Researcher: What surface does this minibinder cover on zebrafish barrier-to-autointegration factor?

The target sequence: MSSTSQKHKDFVAEPMGEKSVMALAGIGEVLGKRLEEKGFDKAYVVLGQFLVLRKDEELFREWLKDTCGANTKQQGDCYSCLREWCDSFL

The starting binder, 64 residues: SEERDEEVYKLIRRIIGIFAEKLAELEESEESDDEEVEELKRMYREAIEYLEEVAEEIERRLAQ

Predicted structure:
Amino acid sequence: MSSTSQKHKDFVAEPMGEKSVMALAGIGEVLGKRLEEKGFDKAYVVLGQFLVLRKDEELFREWLKDTCGANTKQQGDCYSCLREWCDSFL
Amino acid sequence: SEERDEEVYKLIRRIIGIFAEKLAELEESEESDDEEVEELKRMYREAIEYLEEVAEEIERRLAQ
């Protein structure tokens, strides 16, 4: 219950549009810059990767760790954020 | 709302376009026998199919 951040709530409240990758829960400046360096500058590009992985939690967590060095909490926050966004809008 | 549906529709079409471009690049690859490449192609095709279905549903709602 109390583990859902305001950043998460803000992200899932509306279509993501052209929001920065740093708008995703769990993705701050450090991880965001690393993602940008690999072409993932907008949240929707990360959403694309999530969809290619069939919304699979473990594959997405592993990809995020391998790509930008996300720790276990950051992986979970980002996954939950994208999953809930998809449930709400797709 | 119609405004949110329109925004999601535009986003989905953009993502489909990105996937189609990546799929075309994979199909032009000279590594046609690589099983990992073939699996990646299937994943993009599947993601495109899924998003096209979502886009069609949104279009039906917007046409009402």
């Amino acid at each position: 219950m109390s583990s859902t951040s305001q950043k998460h709530k803000d992200f899932v409240a509306e279509p993501m549009g052209e929001k920065s990758v740093m708008a995703l829960a769990g993705i701050g400046e450090v991880l965001g810059k690393r993602l940008e360096e690999k072409g993932f500058d907008k949240a929707y590009v990360v959403l694309g990767q999530f969809l290619v992985l069939r919304k699979d939690e473990e594959l997405f967590r592993e990809w995020l760790k391998d790509t930008c060095g996300a720790n276990t909490k950051q992986q979970g926050d980002c996954y939950s954020c994208l999953r809930e966004w998809c449930d709400s809008f797709l | 709302s119609e405004e949110r549906d329109e925004e999601v529709y535009k986003l989905i079409r953009r993502i489909i376009g990105i996937f189609a471009e990546k799929l075309a690049e994979l199909e032009e690859s000279e590594e046609s026998d690589d099983e990992e490449v073939e699996e990646l192609k299937r994943m993009y095709r599947e993601a495109i199919e899924y998003l096209e279905e979502v886009a069609e549903e949104i279009e039906r709602r917007l046409a009402q």

Modeller: A largely nonpolar patch. Target helices supply Y44, L47, G48, L51, V52, W85 and F89, while loops add P15, M16, L90 and the charged E18 and R54. The binder lays two helices across it. Every structure and outcome here comes from computational prediction, with no binding measurements behind it.

Each variant is compared with the parent sequence, the best design so far, and its edits carry forward only if it does better. Both chains have a Y44 and an L51, so ownership matters.

Researcher: What does E7F+V8I do in the binder's first helix?

Modeller: Predicted binding is far weaker. In the parent sequence both residues rest against target P15, and V8 also meets target F89. The variant cannot be placed reliably. Extra bulk may crowd this spot, but neither edit can be blamed alone.

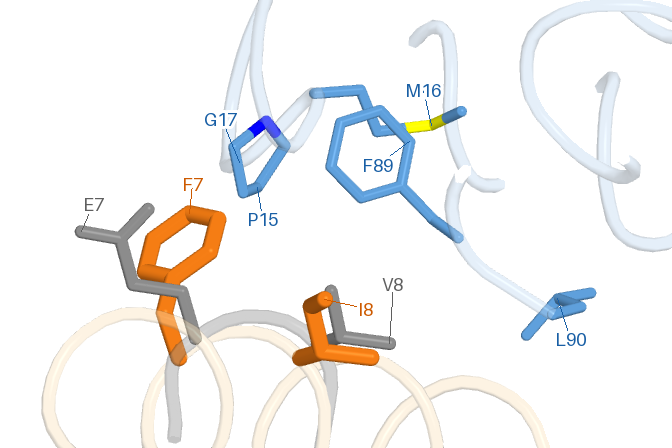
E7F+V8I near target P15 and F89, with old side chains gray, new ones orange and target residues blue. Each close-up shows one of several predicted models, with close polar atoms joined by dashes; the text counts only contacts that most of the models share.

Researcher: And R14M+I15Y, further along that helix?

Modeller: The modelled interface deteriorates sharply. Binder R14 has a salt bridge to target E18 and contact with target Y44, whereas methionine finds no stable partner. At 15, tyrosine reaches beyond target L47 to Y44 and W85, and the binder shifts. The ring may be wedging the surfaces out of register.

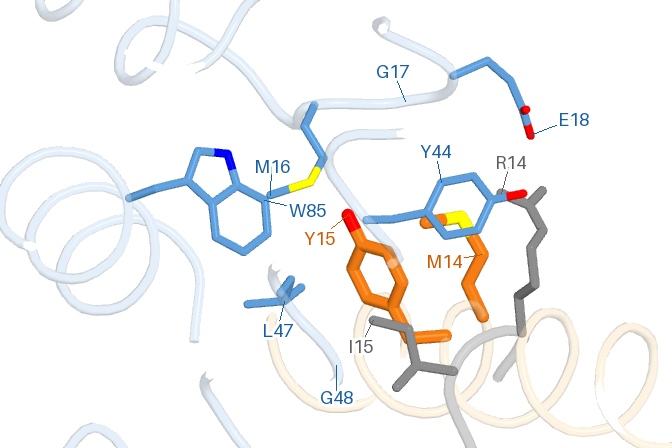
R14M+I15Y beside target E18, Y44, L47 and W85.

Researcher: What about R4F+Y44I+Y50F, spanning both helices?

Modeller: Predicted binding is about the same. Binder position 4 gives up a hydrogen bond to the backbone of target A13 and lies against P15 and F89. On the second helix, I44 still meets target V52, and F50 settles against target L90. New nonpolar contact may offset the lost bond.

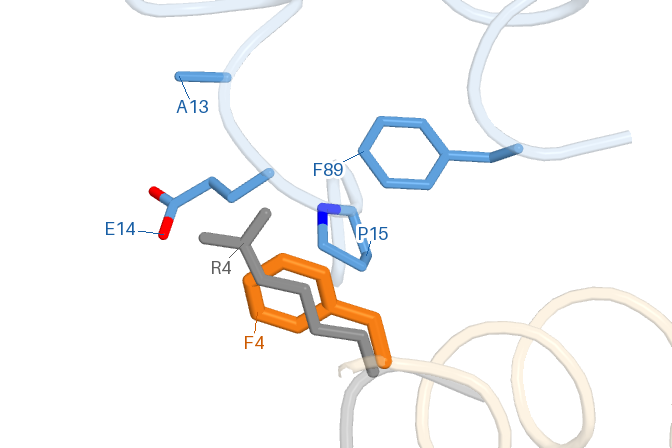
R4F among target A13, E14, P15 and F89.

Researcher: How does E3A+R14L+V54A fare?

Modeller: The modelled interface holds level. Binder position 3 has no lasting contact either way, and shortening 54 nearly removes its contact with target L90. Leucine at 14 keeps target Y44 but loses the salt bridge, which suggests that this charge pair is dispensable.

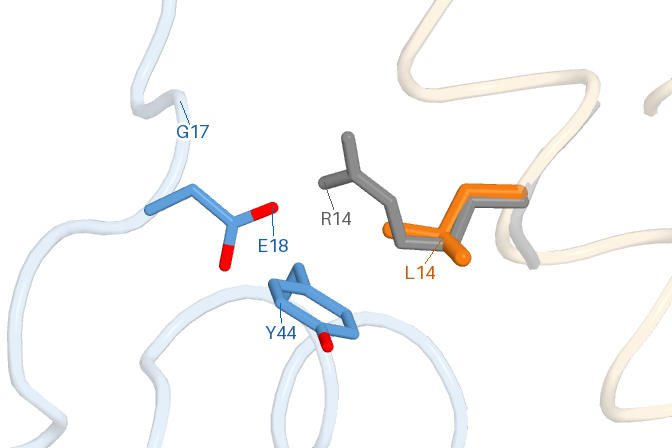
R14L next to target E18 and Y44.

Researcher: What happens with L11Y alone?

Modeller: Much weaker binding is predicted. Binder L11 nestles among target M16, Y44 and W85, and with tyrosine no dependable bound arrangement emerges. A larger, rigid ring with a polar tip probably cannot fit this nonpolar recess.

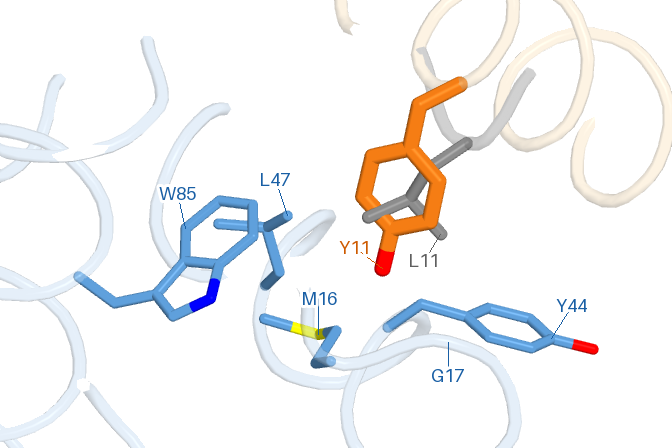
L11Y amid target M16, Y44 and W85.

Researcher: And I15V+V37S+Y44H?

Modeller: There is little change in predicted binding. The shorter valine at 15 touches target Y44 in place of L47. On the second helix, histidine retains the contact with target V52, while position 37 has no steady partner before or after.

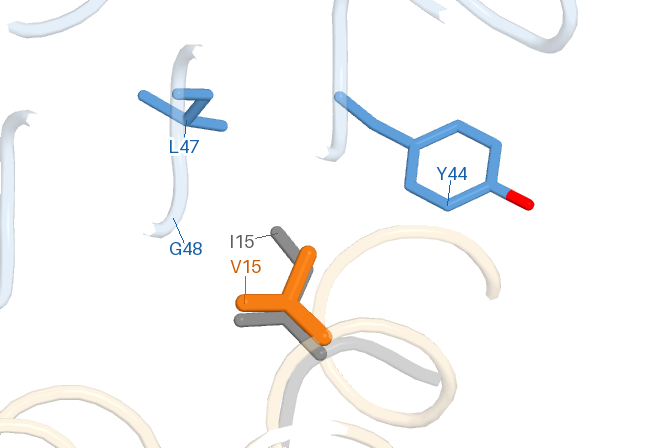
I15V facing target Y44, L47 and G48.

Researcher: What comes of F19H+A47M+L51I?

Modeller: The modelled interface is neither better nor worse. Each position keeps its target partners: G48 and V52 for 19, V52 for 47, and L51 for 51. Binder V8 and I15 gain contacts while binder M43 and Y44 lose theirs, so the two helices may simply trade contributions.

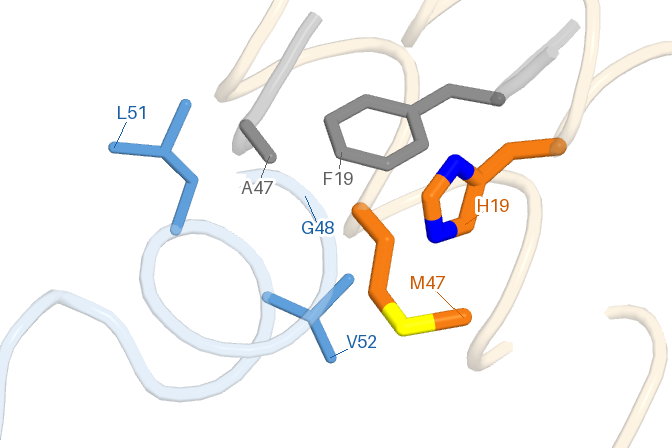
F19H+A47M over target G48, L51 and V52.

Researcher: How about E7L+I15F+F19S?

Modeller: It is predicted to bind far more weakly, with no trustworthy placement. The original residues cover target P15, L47, G48 and V52. A ring at 15 may crowd the surface and serine at 19 may leave it uncovered, though these effects are not separated.

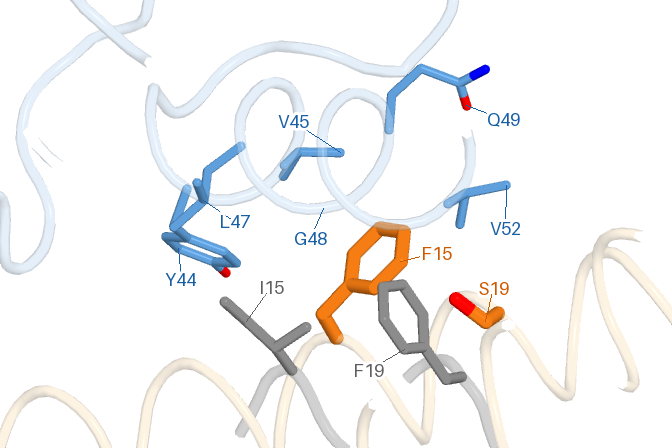
I15F+F19S near target Y44, L47, G48 and V52.

Researcher: What does E7A+L11V+R14M give?

Modeller: The modelled interface improves, and this becomes the parent sequence. Binder A7 keeps target P15. V11 meets target M16 and G17, letting go of Y44 and W85, while M14 lies along target E18 and Y44 without a salt bridge. Binder R4 swaps its hydrogen bond for contact with target F89.

A smaller residue at 11 may let the helix seat better, but no edit is isolated. Since R14M also accompanies I15Y in an earlier variant, the tyrosine looks the likelier problem there.

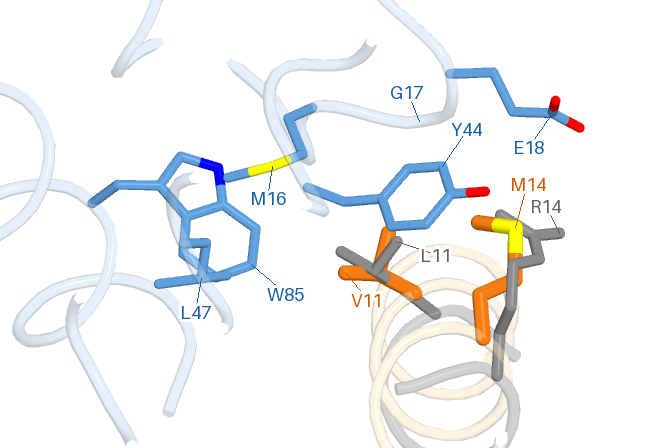
L11V+R14M beside target M16, G17, E18 and Y44.

Researcher: From there, what about I12L+F19M+A47M?

Modeller: Predicted binding weakens greatly. Binder position 12 still touches target L90, 19 keeps target G48 and V52, and 47 adds target L51 to V52. Elsewhere, binder V11 loses target G17, and binder I18 loses target Y44 and V45. These modest changes do not clearly explain so large a drop.

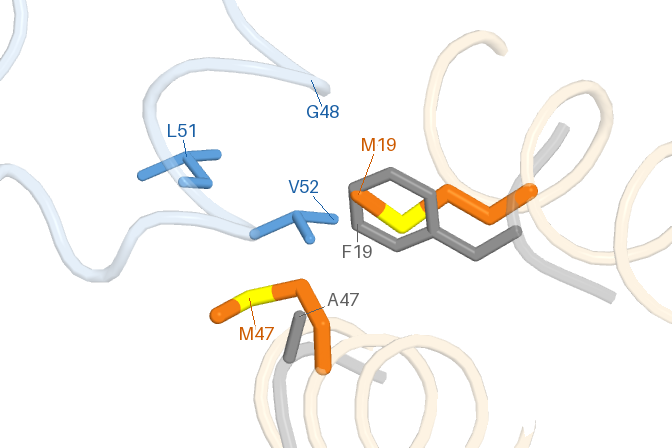
F19M+A47M against target G48, L51 and V52.

Researcher: And R4K+E46Q?

Modeller: The modelled interface deteriorates badly. Binder position 4 moves from target F89 to P15. At 46, neutral glutamine offers target R54 a hydrogen bond in place of a salt bridge, and binder E39 loses its own bridge to that arginine. Lost charge pairing is a plausible cause, although R4K may contribute.

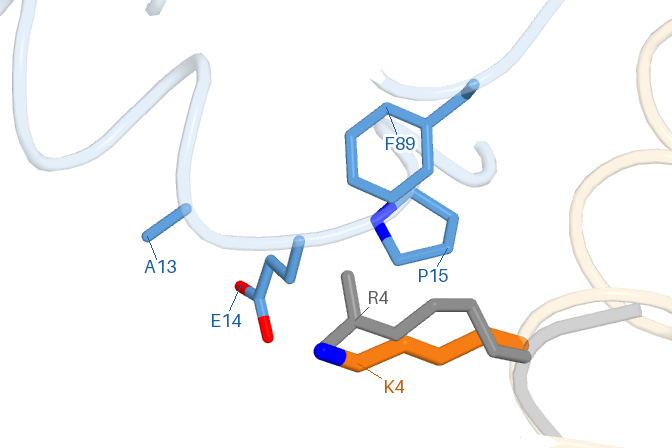
R4K near target A13, P15 and F89.

Researcher: What is the effect of A7E+M14L?

Modeller: Predicted binding stays much as it is. Restored glutamate at 7 still touches target P15, and leucine at 14 covers target E18 and Y44 as methionine does. That hints that alanine and methionine specifically are not essential to the earlier gain.

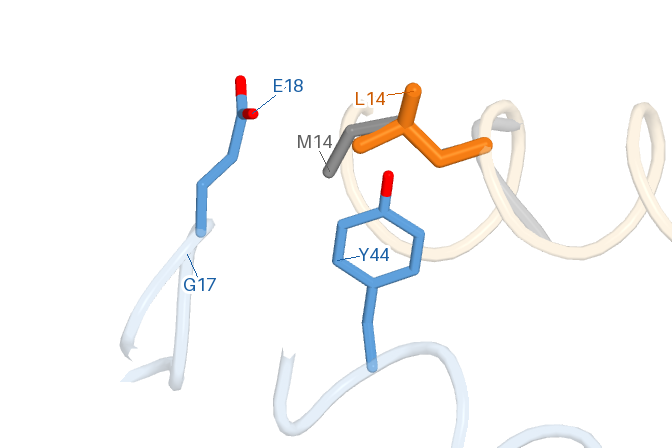
M14L alongside target G17, E18 and Y44.

Researcher: How does V11M+M14L+E39W turn out?

Modeller: Binding is expected to be far weaker, and the binder has no reliable position. Methionine may overfill the space by target M16 and G17, and tryptophan at 39 cannot form the salt bridge to target R54. M14L, tolerated in the previous variant, is less suspect.

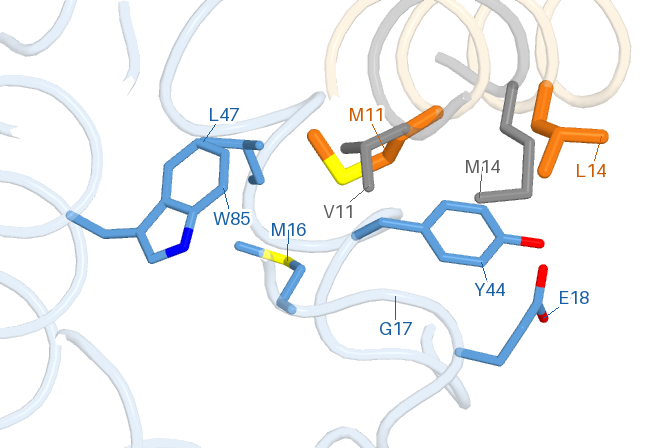
V11M+M14L among target M16, G17, E18 and Y44.

Researcher: What about F19L by itself?

Modeller: Predicted binding is stronger, so L19 joins the parent sequence. Leucine covers the same target G48 and V52 as phenylalanine. Binder A47 gains target L51, although binder I18 loses target Y44 and V45. Glycine leaves a shallow spot on the target helix, and a compact branched side chain may fit it more closely than a ring.

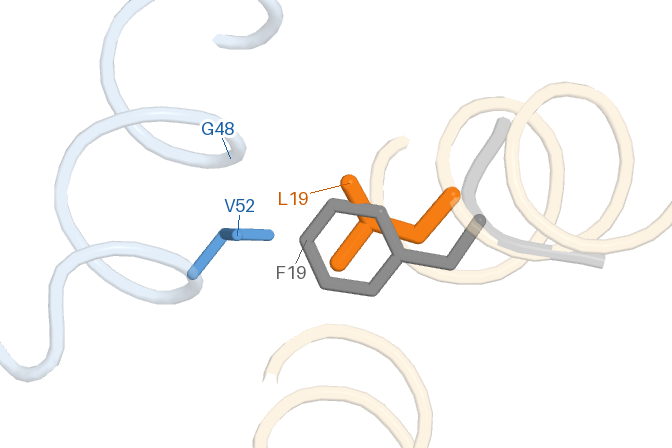
F19L over target G48 and V52.

Researcher: And E36A+V37S+Y44H, on the second helix?

Modeller: The modelled interface is essentially unchanged. Binder positions 36 and 37 make no persistent target contact in either form, and histidine at 44 again stands in for tyrosine against target V52.

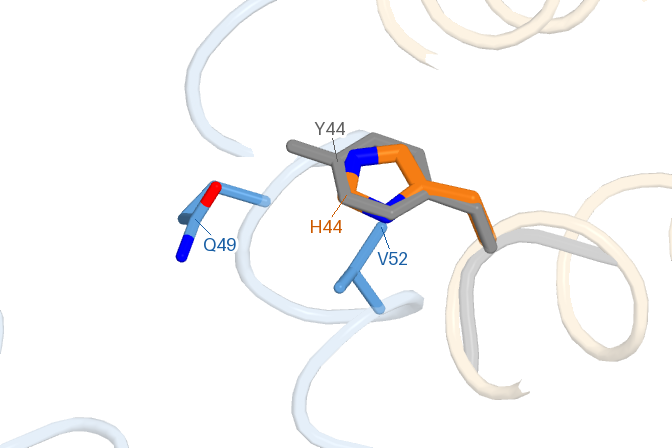
Binder Y44H near target Q49 and V52.

Researcher: What follows from A7L+M14W+I15F?

Modeller: A large loss of predicted binding, with no credible complex. All three side chains grow where the first helix already meets target P15, E18, Y44 and L47. Crowding is a reasonable inference, and it fits the other variants with a ring at 15.

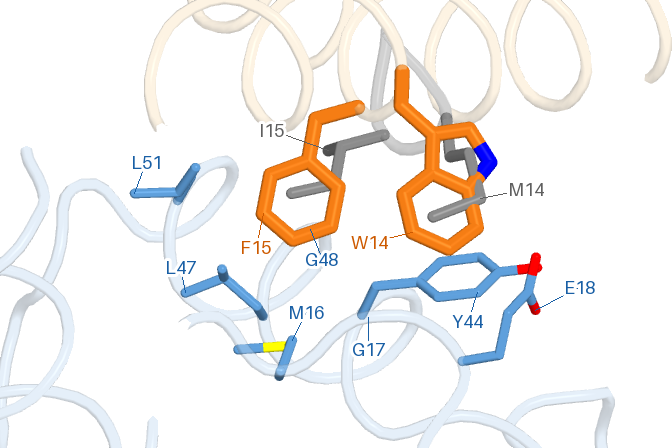
M14W+I15F beside target E18, Y44 and L47.

Researcher: How about R13M+M14L?

Modeller: Predicted binding hardly moves. Binder position 13 has no consistent target partner as arginine or methionine, and leucine at 14 preserves the contacts with target E18 and Y44.

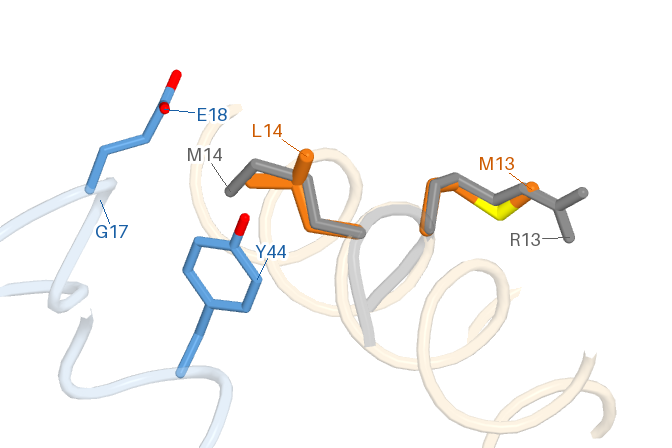
R13M+M14L with target G17, E18 and Y44.

Researcher: What does I15V+E30P do?

Modeller: The modelled interface improves slightly, and both edits enter the parent sequence. Valine at 15 keeps target Y44 and drops L47. Position 30, in the binder's loop, has no stable target contact either way. Proline might stiffen that loop, but the contacts do not explain the gain, and I15V also appears in an earlier neutral variant.

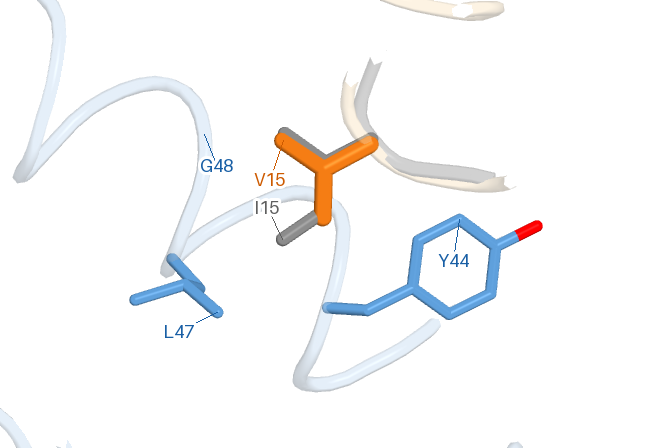
I15V next to target Y44, L47 and G48.

Researcher: And V11T+M14V+Y44L?

Modeller: No clear difference in binding is predicted. Threonine, similar in shape to valine, keeps target M16 but loses G17. Binder V14 retains only target Y44, and binder L44 just grazes target V52. Binder R4 regains its hydrogen bond to target A13 and binder I18 returns to target Y44, which may compensate.

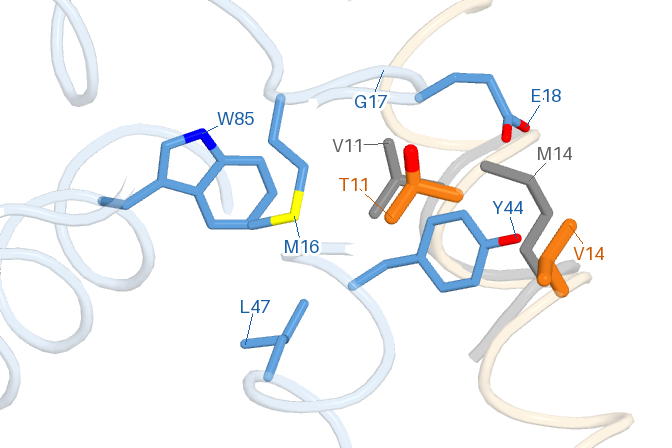
V11T+M14V near target M16, G17, E18 and Y44.

Researcher: Which design is best overall?

Modeller: The one carrying E7A+L11V+R14M+I15V+F19L+E30P. Its interface is modelled with confidence, and predicted binding is far stronger than at the start.

Its sequence: SEERDEAVYKVIRMVIGILAEKLAELEESPESDDEEVEELKRMYREAIEYLEEVAEEIERRLAQ

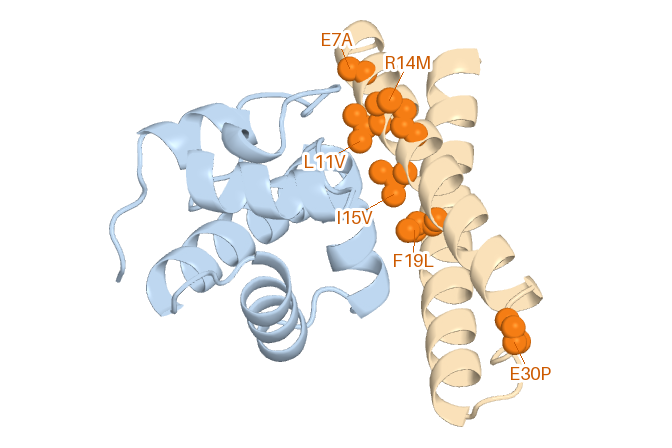
The whole final complex, with the target pale blue, the binder pale orange and side chains that differ from the start as orange spheres.

Researcher: So what does this target want from a binder?

Modeller: The predictions favor compact, mostly nonpolar side chains along the first helix: valine at 11 against target M16 and G17, valine or isoleucine at 15 against target Y44, and leucine at 19 over target G48 and V52. Only F19L is shown to help on its own. Binder V8 and I12 cover target P15, F89 and L90, while position 14 accepts methionine, leucine or valine and seems not to need a charge.

On the second helix, they favor keeping binder M43, A47 and L51 against the nonpolar stretch from target L51 to L53, and glutamates at 39 and 46 beside target R54. Binder position 44 tolerates several side chains.

They argue against tyrosine at 11 and, less directly because other edits come along, methionine at 11, aromatic rings at 15 and removing the acids that face target R54. On this surface, modelled fit appears to matter more than added bulk.